# Side-chain substitutions in a minibinder against a cation transporter

The target is a cation transporter, or possibly one domain of it.

Target sequence: MNLHQLNTEARAGHVDELNLIAIEGGDYLLEARVKGRAHPLDDARGKRLRVHSVEDARQLLQSLPLLSMNLVHWSVQDEMCGLGTHPEEDLKVPISQRSAW

Starting binder sequence: PELKEVILYEKGKNVHLVFVDENGIEYVEPNPDASKKEARKLRRFAKRVAKKMGIKLILKKKKYEKRNYQYFEMVIRMVFSVLRQN

Modelled complex:
């Protein structure tokens, strides 16, 4: 799923939540749950979209409708296998899609 | 840095999660437009972190207004590492 597709699904009210996934190395991945299914976000080249900070993610998403957004953490094993305990409540925390200022 | 406190500032929809280290440096996750559900999740998260890390939990019914702080993401990986433990 790319950002254009995400925007379309968000405007249609189909996006359940948006997860900003902290991975090793200090970068983040994005995942959208759409109609009950998890969809990784890709860049324009079809590679997994990476952002370098929470604020960079907020700037990238500023044109989208307000969504339920979370900060989550994957272990190194989750990153390598693509099989995660996608987060239970105690491994994710709500964050604002908008910048704090 | 060793975290000593977690503080939740809550007034209306303005909910800020703040961690304080041993030197008094504050690490902030702002939530300026939290839903009732998000506020409840933030309170639950703050309580679980305080219990798991053995640090003080403080609830304040006011907005967070400090000018100089670090972002919570500076400590997020350490916090999640503690929560992932048994």
């Amino acid at each position: 799923m790319n950002l254009h597709q995400l925007n379309t699904e968000a405007r249609a009210g189909h996006v359940d939540e948006l997860n900003l996934i902290a991975i090793e190395g200090g970068d983040y991945l994005l995942e959208a749950r759409v109609k009950g299914r998890a969809h990784p976000l890709d860049d324009a080249r079809g590679k997994r979209l990476r952002v370098h900070s929470v604020e960079d993610a907020r700037q990238l998403l500023q044109s989208l409708p307000l969504l339920s957004m979370n900060l989550v953490h994957w272990s190194v094993q989750d990153e390598m296998c693509g099989l995660g305990t996608h987060p239970e409540e105690d491994l994710k925390v709500p964050i604002s899609q908008r910048s704090a200022w | 840095p060793e975290l000593k406190e977690v503080i939740l500032y809550e007034k209306g929809k303005n909910v800020h999660l703040v961690f304080v280290d041993e030197n008094g440096i504050e690490y902030v996750e702002p939530n300026p437009d939290a839903s009732k559900k998000e506020a409840r999740k933030l309170r639950r998260f703050a309580k679980r972190v305080a219990k798991k890390m053995g640090i003080k939990l403080i609830l304040k019914k006011k907005k967070y207004e400090k000018r100089n702080y670090q972002y919570f993401e500076m400590v997020i990986r350490m916090v999640f590492s503690v929560l992932r433990q048994n």

All structures here are predicted, and every effect on binding is a computed judgement of the modelled interface, not a measurement.

## Round 1: p.Ser81Glu

With p.Ser81Glu in the binder's second helix, the design outperforms the starting sequence in silico. Ser81 has no lasting contact with the target, whereas the longer glutamate reaches a target strand and hydrogen bonds to His73. Binder Arg84 gives up its own bonds to that histidine and its contact with target Ser75, while binder Arg77 gains a hydrogen bond to target Tyr28. A carboxylate may simply be the better partner for this imidazole. The variant becomes the parent sequence.

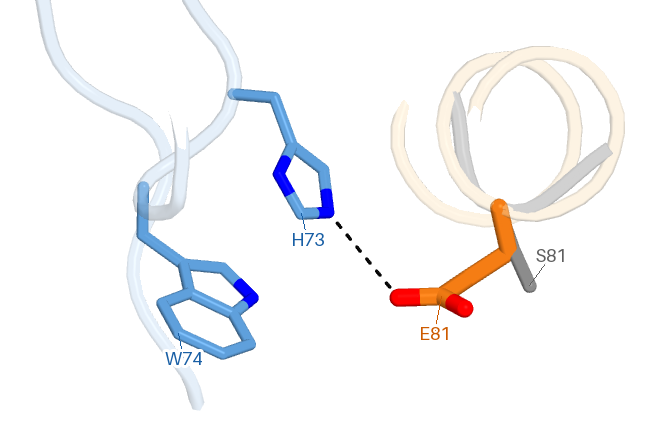
The p.Ser81Glu site beside target His73 and Trp74, with the old side chain gray, the new one orange and target residues blue. Throughout, dashed lines are the polar contacts of just the one model drawn; a bond that most other predictions lack is treated as absent in the text.

## Round 2: p.Lys41Met

The substitution p.Lys41Met, in the first helix, scores above the parent sequence and is kept. Lys41 rests against target Pro94; methionine holds that contact and adds target Lys92. Binder Phe80 also picks up target Val93, although the Arg77 bond to target Tyr28 lapses. Methionine probably helps by offering a flexible, nonpolar chain without placing a positive charge near the target's lysine.

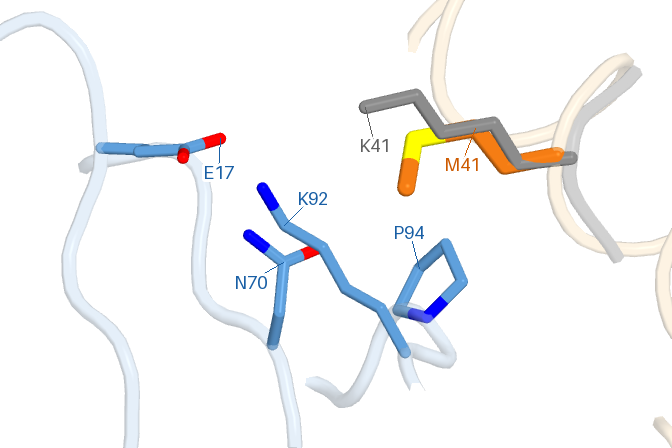
Close-up of p.Lys41Met with target Glu17, Asn70, Lys92 and Pro94.

## Round 3: p.Phe80Asn

After p.Phe80Asn in the second helix, the design ranks far lower than the parent sequence. The phenyl ring lies among target Leu71, Val72, His73, Leu91 and Val93, a largely hydrophobic patch. With asparagine, the binder can no longer be placed reliably on the target. A small polar amide presumably cannot cover this surface, and Phe80 stays.

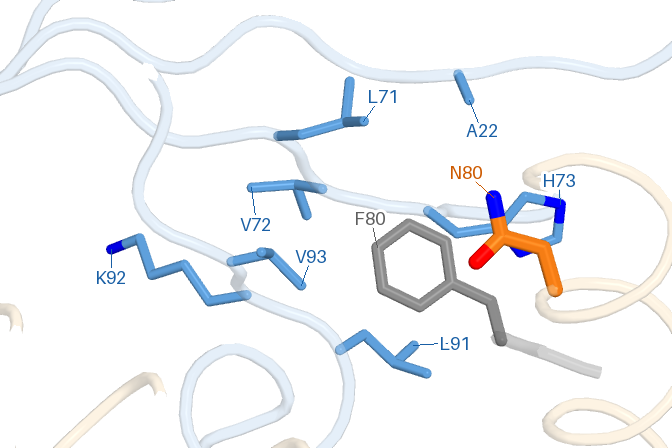
Close-up of p.Phe80Asn with target Leu71, Val72, His73, Leu91 and Val93 among the residues drawn.

## Round 4: p.Lys63Pro + p.Arg84Ala

The modelled interaction gets stronger with p.Lys63Pro + p.Arg84Ala, and both are carried forward. Position 63 lies in a binder loop and stays clear of the target with either residue. In the second helix, Arg84 has retained only its contact with target Leu91, which alanine also makes. Alanine may remove an unneeded charge while favoring the helix, and proline may stiffen the loop, but their contributions cannot be separated.

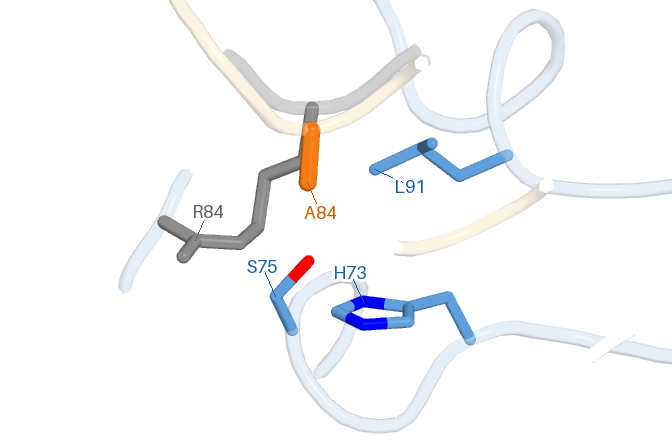
Close-up of p.Arg84Ala with target His73, Ser75 and Leu91.

## Round 5: p.Phe45Tyr

In the first helix, p.Phe45Tyr underperforms the parent sequence by a wide margin in silico and is dropped. Phe45 touches target Val93, and tyrosine extends the contact to target Asp90. Elsewhere, binder His16, Val28 and Pro32 meet the target's terminal Trp101, while binder Glu29 and Asn31 lose hold of target Ser96 and Ile95, respectively. The added hydroxyl may be costly to bury, since it finds no hydrogen-bond partner on the target.

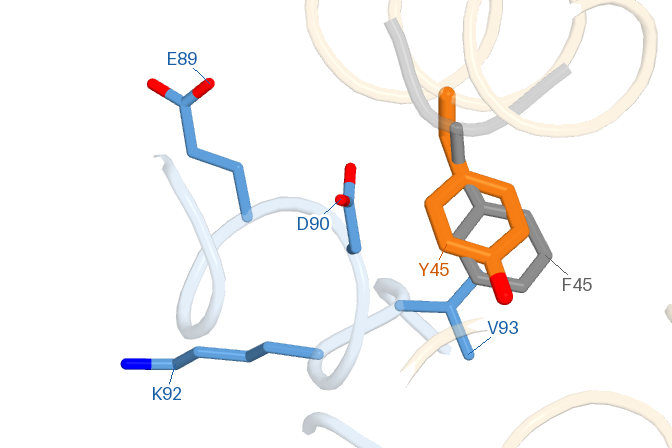
Close-up of p.Phe45Tyr with target Glu89, Asp90, Lys92 and Val93.

## Round 6: p.Pro30Thr + p.Phe80Tyr

The pair p.Pro30Thr + p.Phe80Tyr scores far below the parent sequence and is discarded. In the binder's third strand, Pro30 sits against target Ala100, whereas threonine only grazes Ala100 and Ser96. Tyr80 hydrogen bonds to the backbone of target Leu71 and Leu91 and touches Val76, but loses the ring's packing against Leu71 and Val72. Binder Glu29 and Asn31 again release target Ser96 and Ile95. The new bonds may not repay the lost nonpolar contact, though either substitution could be responsible.

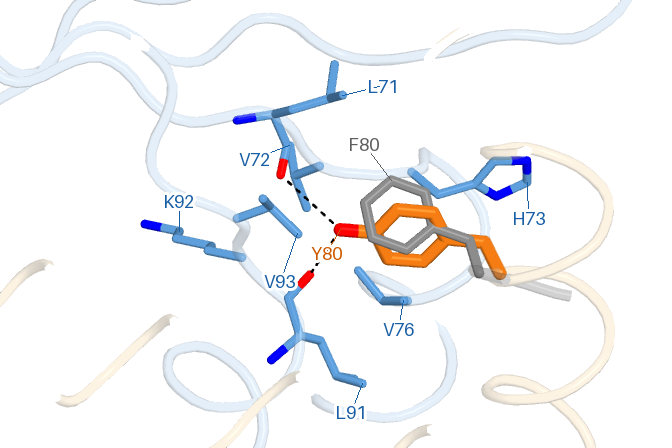
Close-up of p.Phe80Tyr with target Leu71, Val72, His73, Val76 and Leu91 among the residues drawn.

## Round 7: p.Leu83Gly

With p.Leu83Gly, near the end of the second helix, the modelled interaction gets much weaker. Leucine only brushes target Asp90 and Leu91, and glycine makes no consistent contact. The losses spread: binder Ala84 leaves target Leu91, binder Glu73 stops packing against target Tyr28, and binder Asn31 leaves target Ile95. Leucine's own contacts seem too slight to explain this, so it may instead support the helix or the binder's core. It is retained.

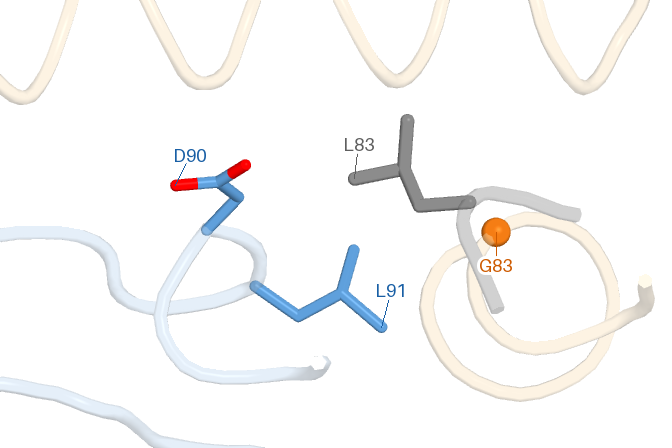
Close-up of p.Leu83Gly with target Asp90 and Leu91.

## Round 8: p.Glu38Ile

The first-helix substitution p.Glu38Ile ranks lower than the parent sequence and is not adopted. Glu38 lies against target Pro94 and hydrogen bonds to target Ser68. Isoleucine preserves the proline contact but cannot form the bond, and binder Asn31 loses target Ile95. This position appears to suit a side chain with a nonpolar stem and a polar tip.

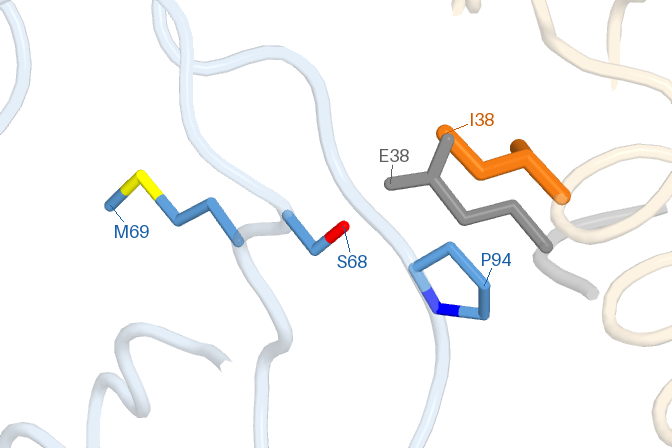
Close-up of p.Glu38Ile with target Ser68, Met69 and Pro94.

## Round 9: p.Glu73Val

In the second helix, p.Glu73Val underperforms the parent sequence in silico and is set aside. Glu73 fits against target Tyr28, Ser53 and Val54, hydrogen bonding to the tyrosine and to the Val54 backbone. Valine keeps only a nonpolar contact with Val54, and binder Asn31 again parts from target Ile95. The site probably needs glutamate's reach and its ability to accept hydrogen bonds.

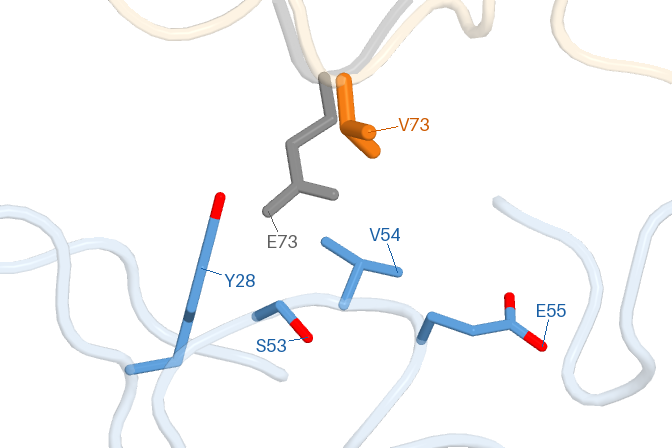
Close-up of p.Glu73Val with target Tyr28, Ser53, Val54 and Glu55.

## Round 10: p.Glu29Ile + p.Glu38Leu

The combination p.Glu29Ile + p.Glu38Leu ranks far lower, leaving the parent sequence unchanged. From the third strand, Glu29 forms a salt bridge with target Arg58, touches Ile95 and bonds to the Ser96 backbone; isoleucine merely skims Ile95. Leu38 contacts target Pro94, Ile95 and Ser96 but lacks the bond to Ser68.

The binder shifts on the target. Its Pro30 backbone and Asn31 now bond to target Arg58, while its Met41 leaves target Lys92 and its Phe80 and Ala84 leave target Leu91. Removing both carboxylates plausibly loosens the binder's register, but neither substitution is isolated.

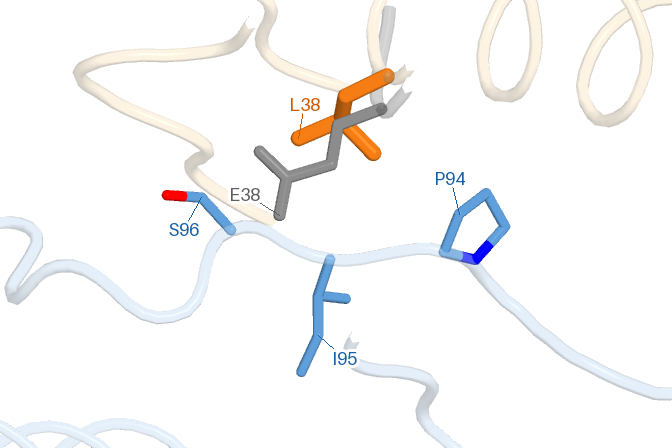
Close-up of p.Glu38Leu with target Pro94, Ile95 and Ser96, the old binder superimposed on the new pose.

## Round 11: p.Leu42Ala

The design carrying p.Leu42Ala, in the first helix, scores far below the parent sequence and is abandoned. Leu42 presses against target Pro94, which alanine scarcely reaches, and the contact between binder Asn31 and target Ile95 disappears. The shorter side chain likely leaves a gap beside the proline ring.

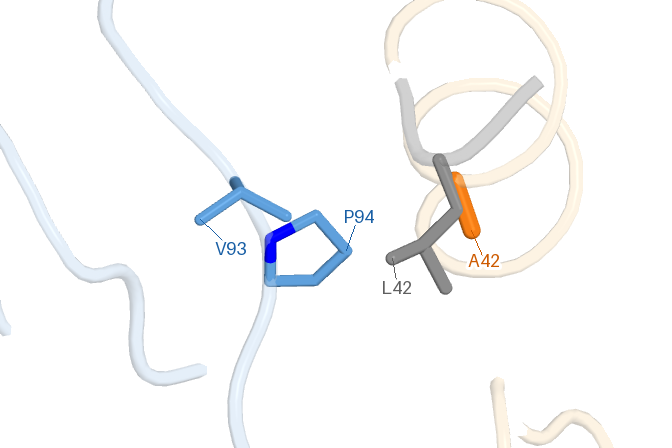
Close-up of p.Leu42Ala with target Val93 and Pro94.

## Round 12: p.Phe45Tyr + p.Glu73Pro

Under p.Phe45Tyr + p.Glu73Pro, the modelled interaction gets much weaker, and neither is kept. Tyr45 again touches target Asp90 as well as Val93. Pro73 loses glutamate's hydrogen bonds and packing, retaining only a faint contact with target Tyr28, and it may also distort the helix. New bonds from binder Arg77 to target Tyr28 and from the binder's Ala84 backbone to target His86 do not compensate. Because p.Phe45Tyr alone causes a large drop, the proline's share is uncertain.

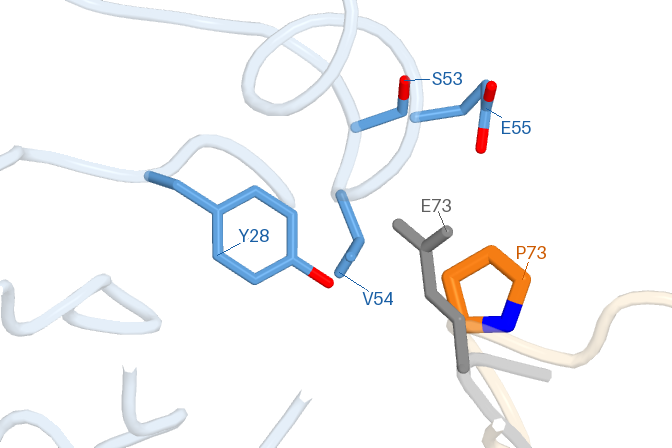
Close-up of p.Glu73Pro with target Tyr28, Ser53, Val54 and Glu55.

## Round 13: p.Phe80Asn

Introduced into the current parent sequence, p.Phe80Asn underperforms heavily in silico. The ring's contacts with target Leu71, Val72, His73 and Leu91 give way to a complex with no dependable arrangement, as in round 3. The substitutions adopted since then apparently do not relieve the dependence on Phe80, which remains.

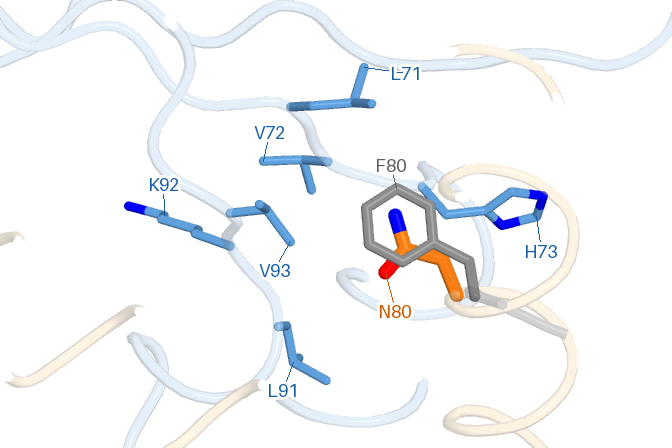
Close-up of p.Phe80Asn with target Leu71, Val72, His73, Leu91, Lys92 and Val93.

## Round 14: p.Tyr71Ser

With p.Tyr71Ser in a binder loop, the design ranks higher and becomes the parent sequence. Neither tyrosine nor serine maintains contact with the target. However, the neighboring binder Phe72 now settles against target Leu71 and Ile95, and the backbone of binder Leu83 bonds to target His86. The benefit seems indirect: a smaller residue may let the loop turn Phe72 toward the hydrophobic surface.

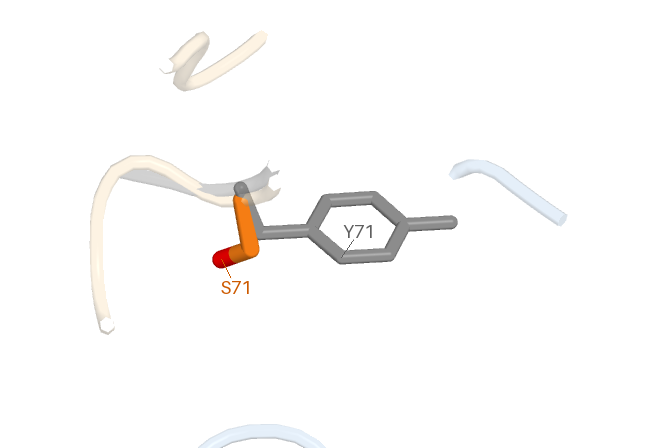
Close-up of p.Tyr71Ser, with no target residue near enough to be drawn.

## Round 15: p.Phe80Val

The substitution p.Phe80Val scores far below the new parent sequence and is rejected. Of the target patch spanning Leu71 to His73, Leu91 and Val93, valine reaches only His73. Binder Phe72 also leaves target Leu71 and Val93, and binder Arg48 loses its salt bridge to target Asp90. Gains elsewhere, including a salt bridge from binder Arg40 to target Glu89, fall short. Hydrophobicity alone seems insufficient without the ring's size and shape.

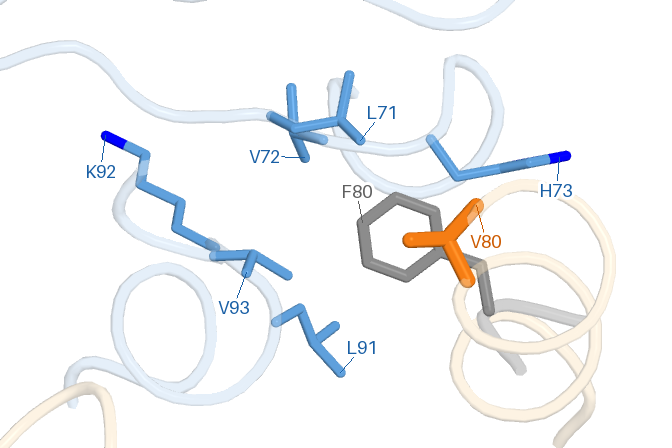
Close-up of p.Phe80Val with target Leu71, Val72, His73, Leu91, Lys92 and Val93.

## Round 16: p.Leu42Tyr + p.Ile76Thr

With p.Leu42Tyr + p.Ile76Thr, one in each helix, the design ranks far lower and the parent sequence stands. Tyr42 keeps leucine's contact with target Pro94, adds Val93 and bonds to the Pro94 backbone. Thr76 still touches target Leu71, though with less nonpolar surface than isoleucine. Meanwhile, binder Phe72 loses target Ile95, and binder Arg77 loses target Ala22 and its bond to the Gly26 backbone. Crowding at 42, polarity at 76 or both could be the cause.

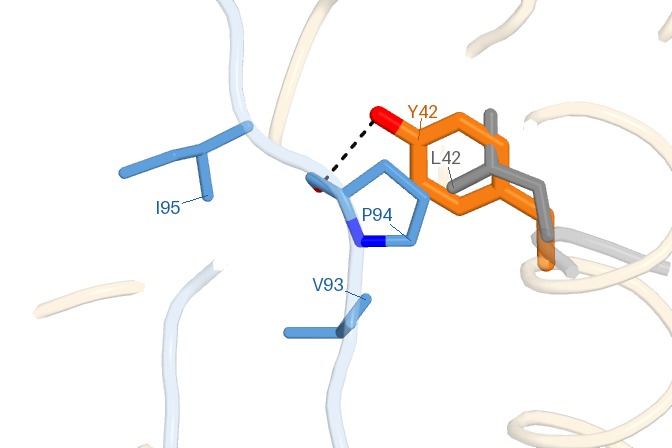
Close-up of p.Leu42Tyr with target Val93, Pro94 and Ile95.

## Round 17: p.Phe80Thr

The modelled interaction gets much weaker with p.Phe80Thr, so phenylalanine stays. Like the similarly shaped valine, threonine reaches only target His73 and leaves the rest of the ring's patch uncovered. Binder Phe72 loses target Leu71 and Ile95, and binder Arg48 again loses its salt bridge to target Asp90. The recurring pattern suggests that Phe80 also holds surrounding contacts in place.

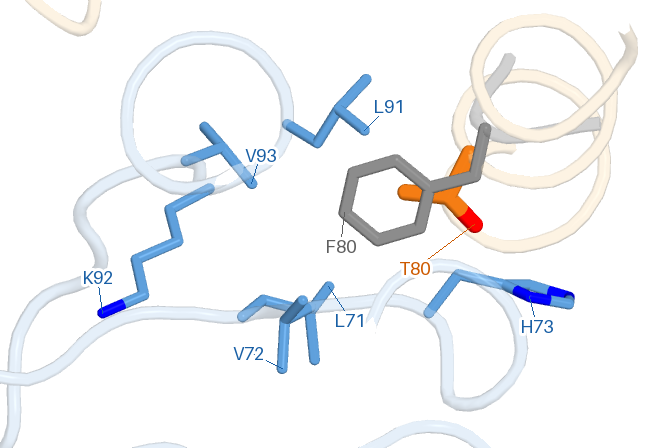
Close-up of p.Phe80Thr with target Leu71, Val72, His73, Leu91, Lys92 and Val93.

## Round 18: p.Leu83Asn

In the second helix, p.Leu83Asn scores far below the parent sequence and is not retained. The backbone bond from Leu83 to target His86 is replaced by a bond from asparagine to the backbone of target Asp90. Farther away, binder Phe72 loses target Val93 and Ile95, and binder Glu29 loses its bond to target Ser96. Asparagine and glycine are both poorer helix formers and less hydrophobic than leucine, which fits a structural role for this position.

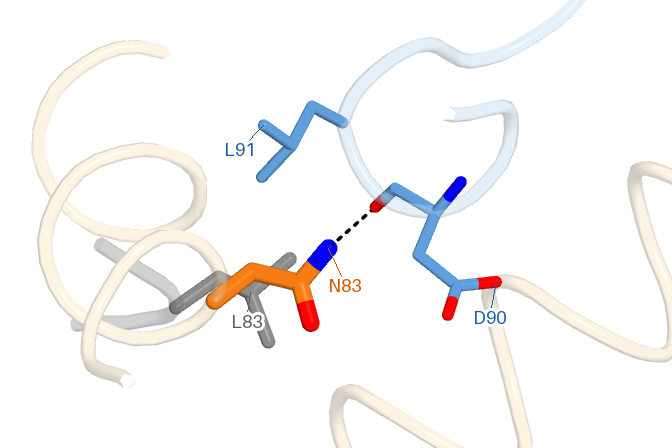
Close-up of p.Leu83Asn with target Asp90 and Leu91.

## The resulting design

The best design comes from round 14 and carries p.Lys41Met + p.Lys63Pro + p.Tyr71Ser + p.Ser81Glu + p.Arg84Ala. It ranks far higher than the starting sequence, and its interface is predicted with confidence.

Final binder sequence: PELKEVILYEKGKNVHLVFVDENGIEYVEPNPDASKKEARMLRRFAKRVAKKMGIKLILKKKPYEKRNYQSFEMVIRMVFEVLAQN

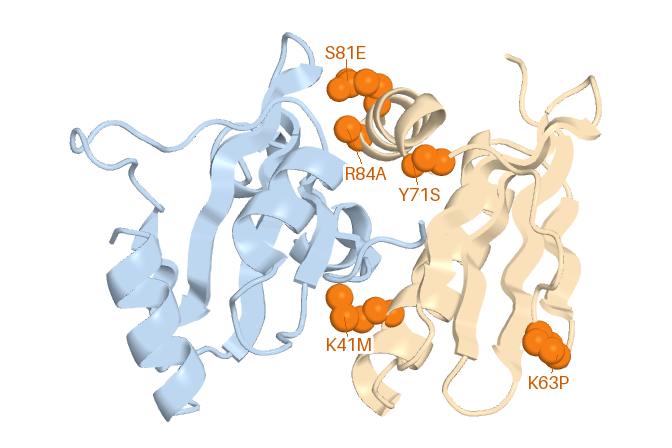
The whole final complex, with the target pale blue, the binder pale orange and side chains that differ from the start as orange spheres.

## What this target wants from a binder

The predictions favor close nonpolar coverage of the target strands around Leu71 and Val93. Binder Phe80 is central, with no replacement tried matching it, and Phe72 and Ile76 extend the covered area. From the binder's first helix, Phe45 meets target Val93, while leucine at 42 and methionine at 41 suit target Pro94.

Around this core, the models favor long polar side chains with specific partners: binder Glu81 with target His73, binder Glu73 with target Tyr28 and the Val54 backbone, and binder Glu38 near target Ser68, although that last bond is absent from the final model. That model also pairs binder Glu29 with target Arg58, binder Arg44 and Arg48 with the acidic Glu89–Asp90 stretch, and binder Arg77 with the target backbone at Ile23, Gly26 and Asp27. None of these pairings is tested by a single substitution.

Among the supporting binder positions, the predictions favor leucine at 83 and serine over tyrosine at 71, and they accommodate Pro63 and Ala84 together. They argue against shrinking Phe80, Leu42 or Leu83, adding a hydroxyl to Phe45, or exchanging Glu38 or Glu73 for nonpolar residues. A new hydrogen bond is no assurance of better predicted binding when the surrounding packing is lost.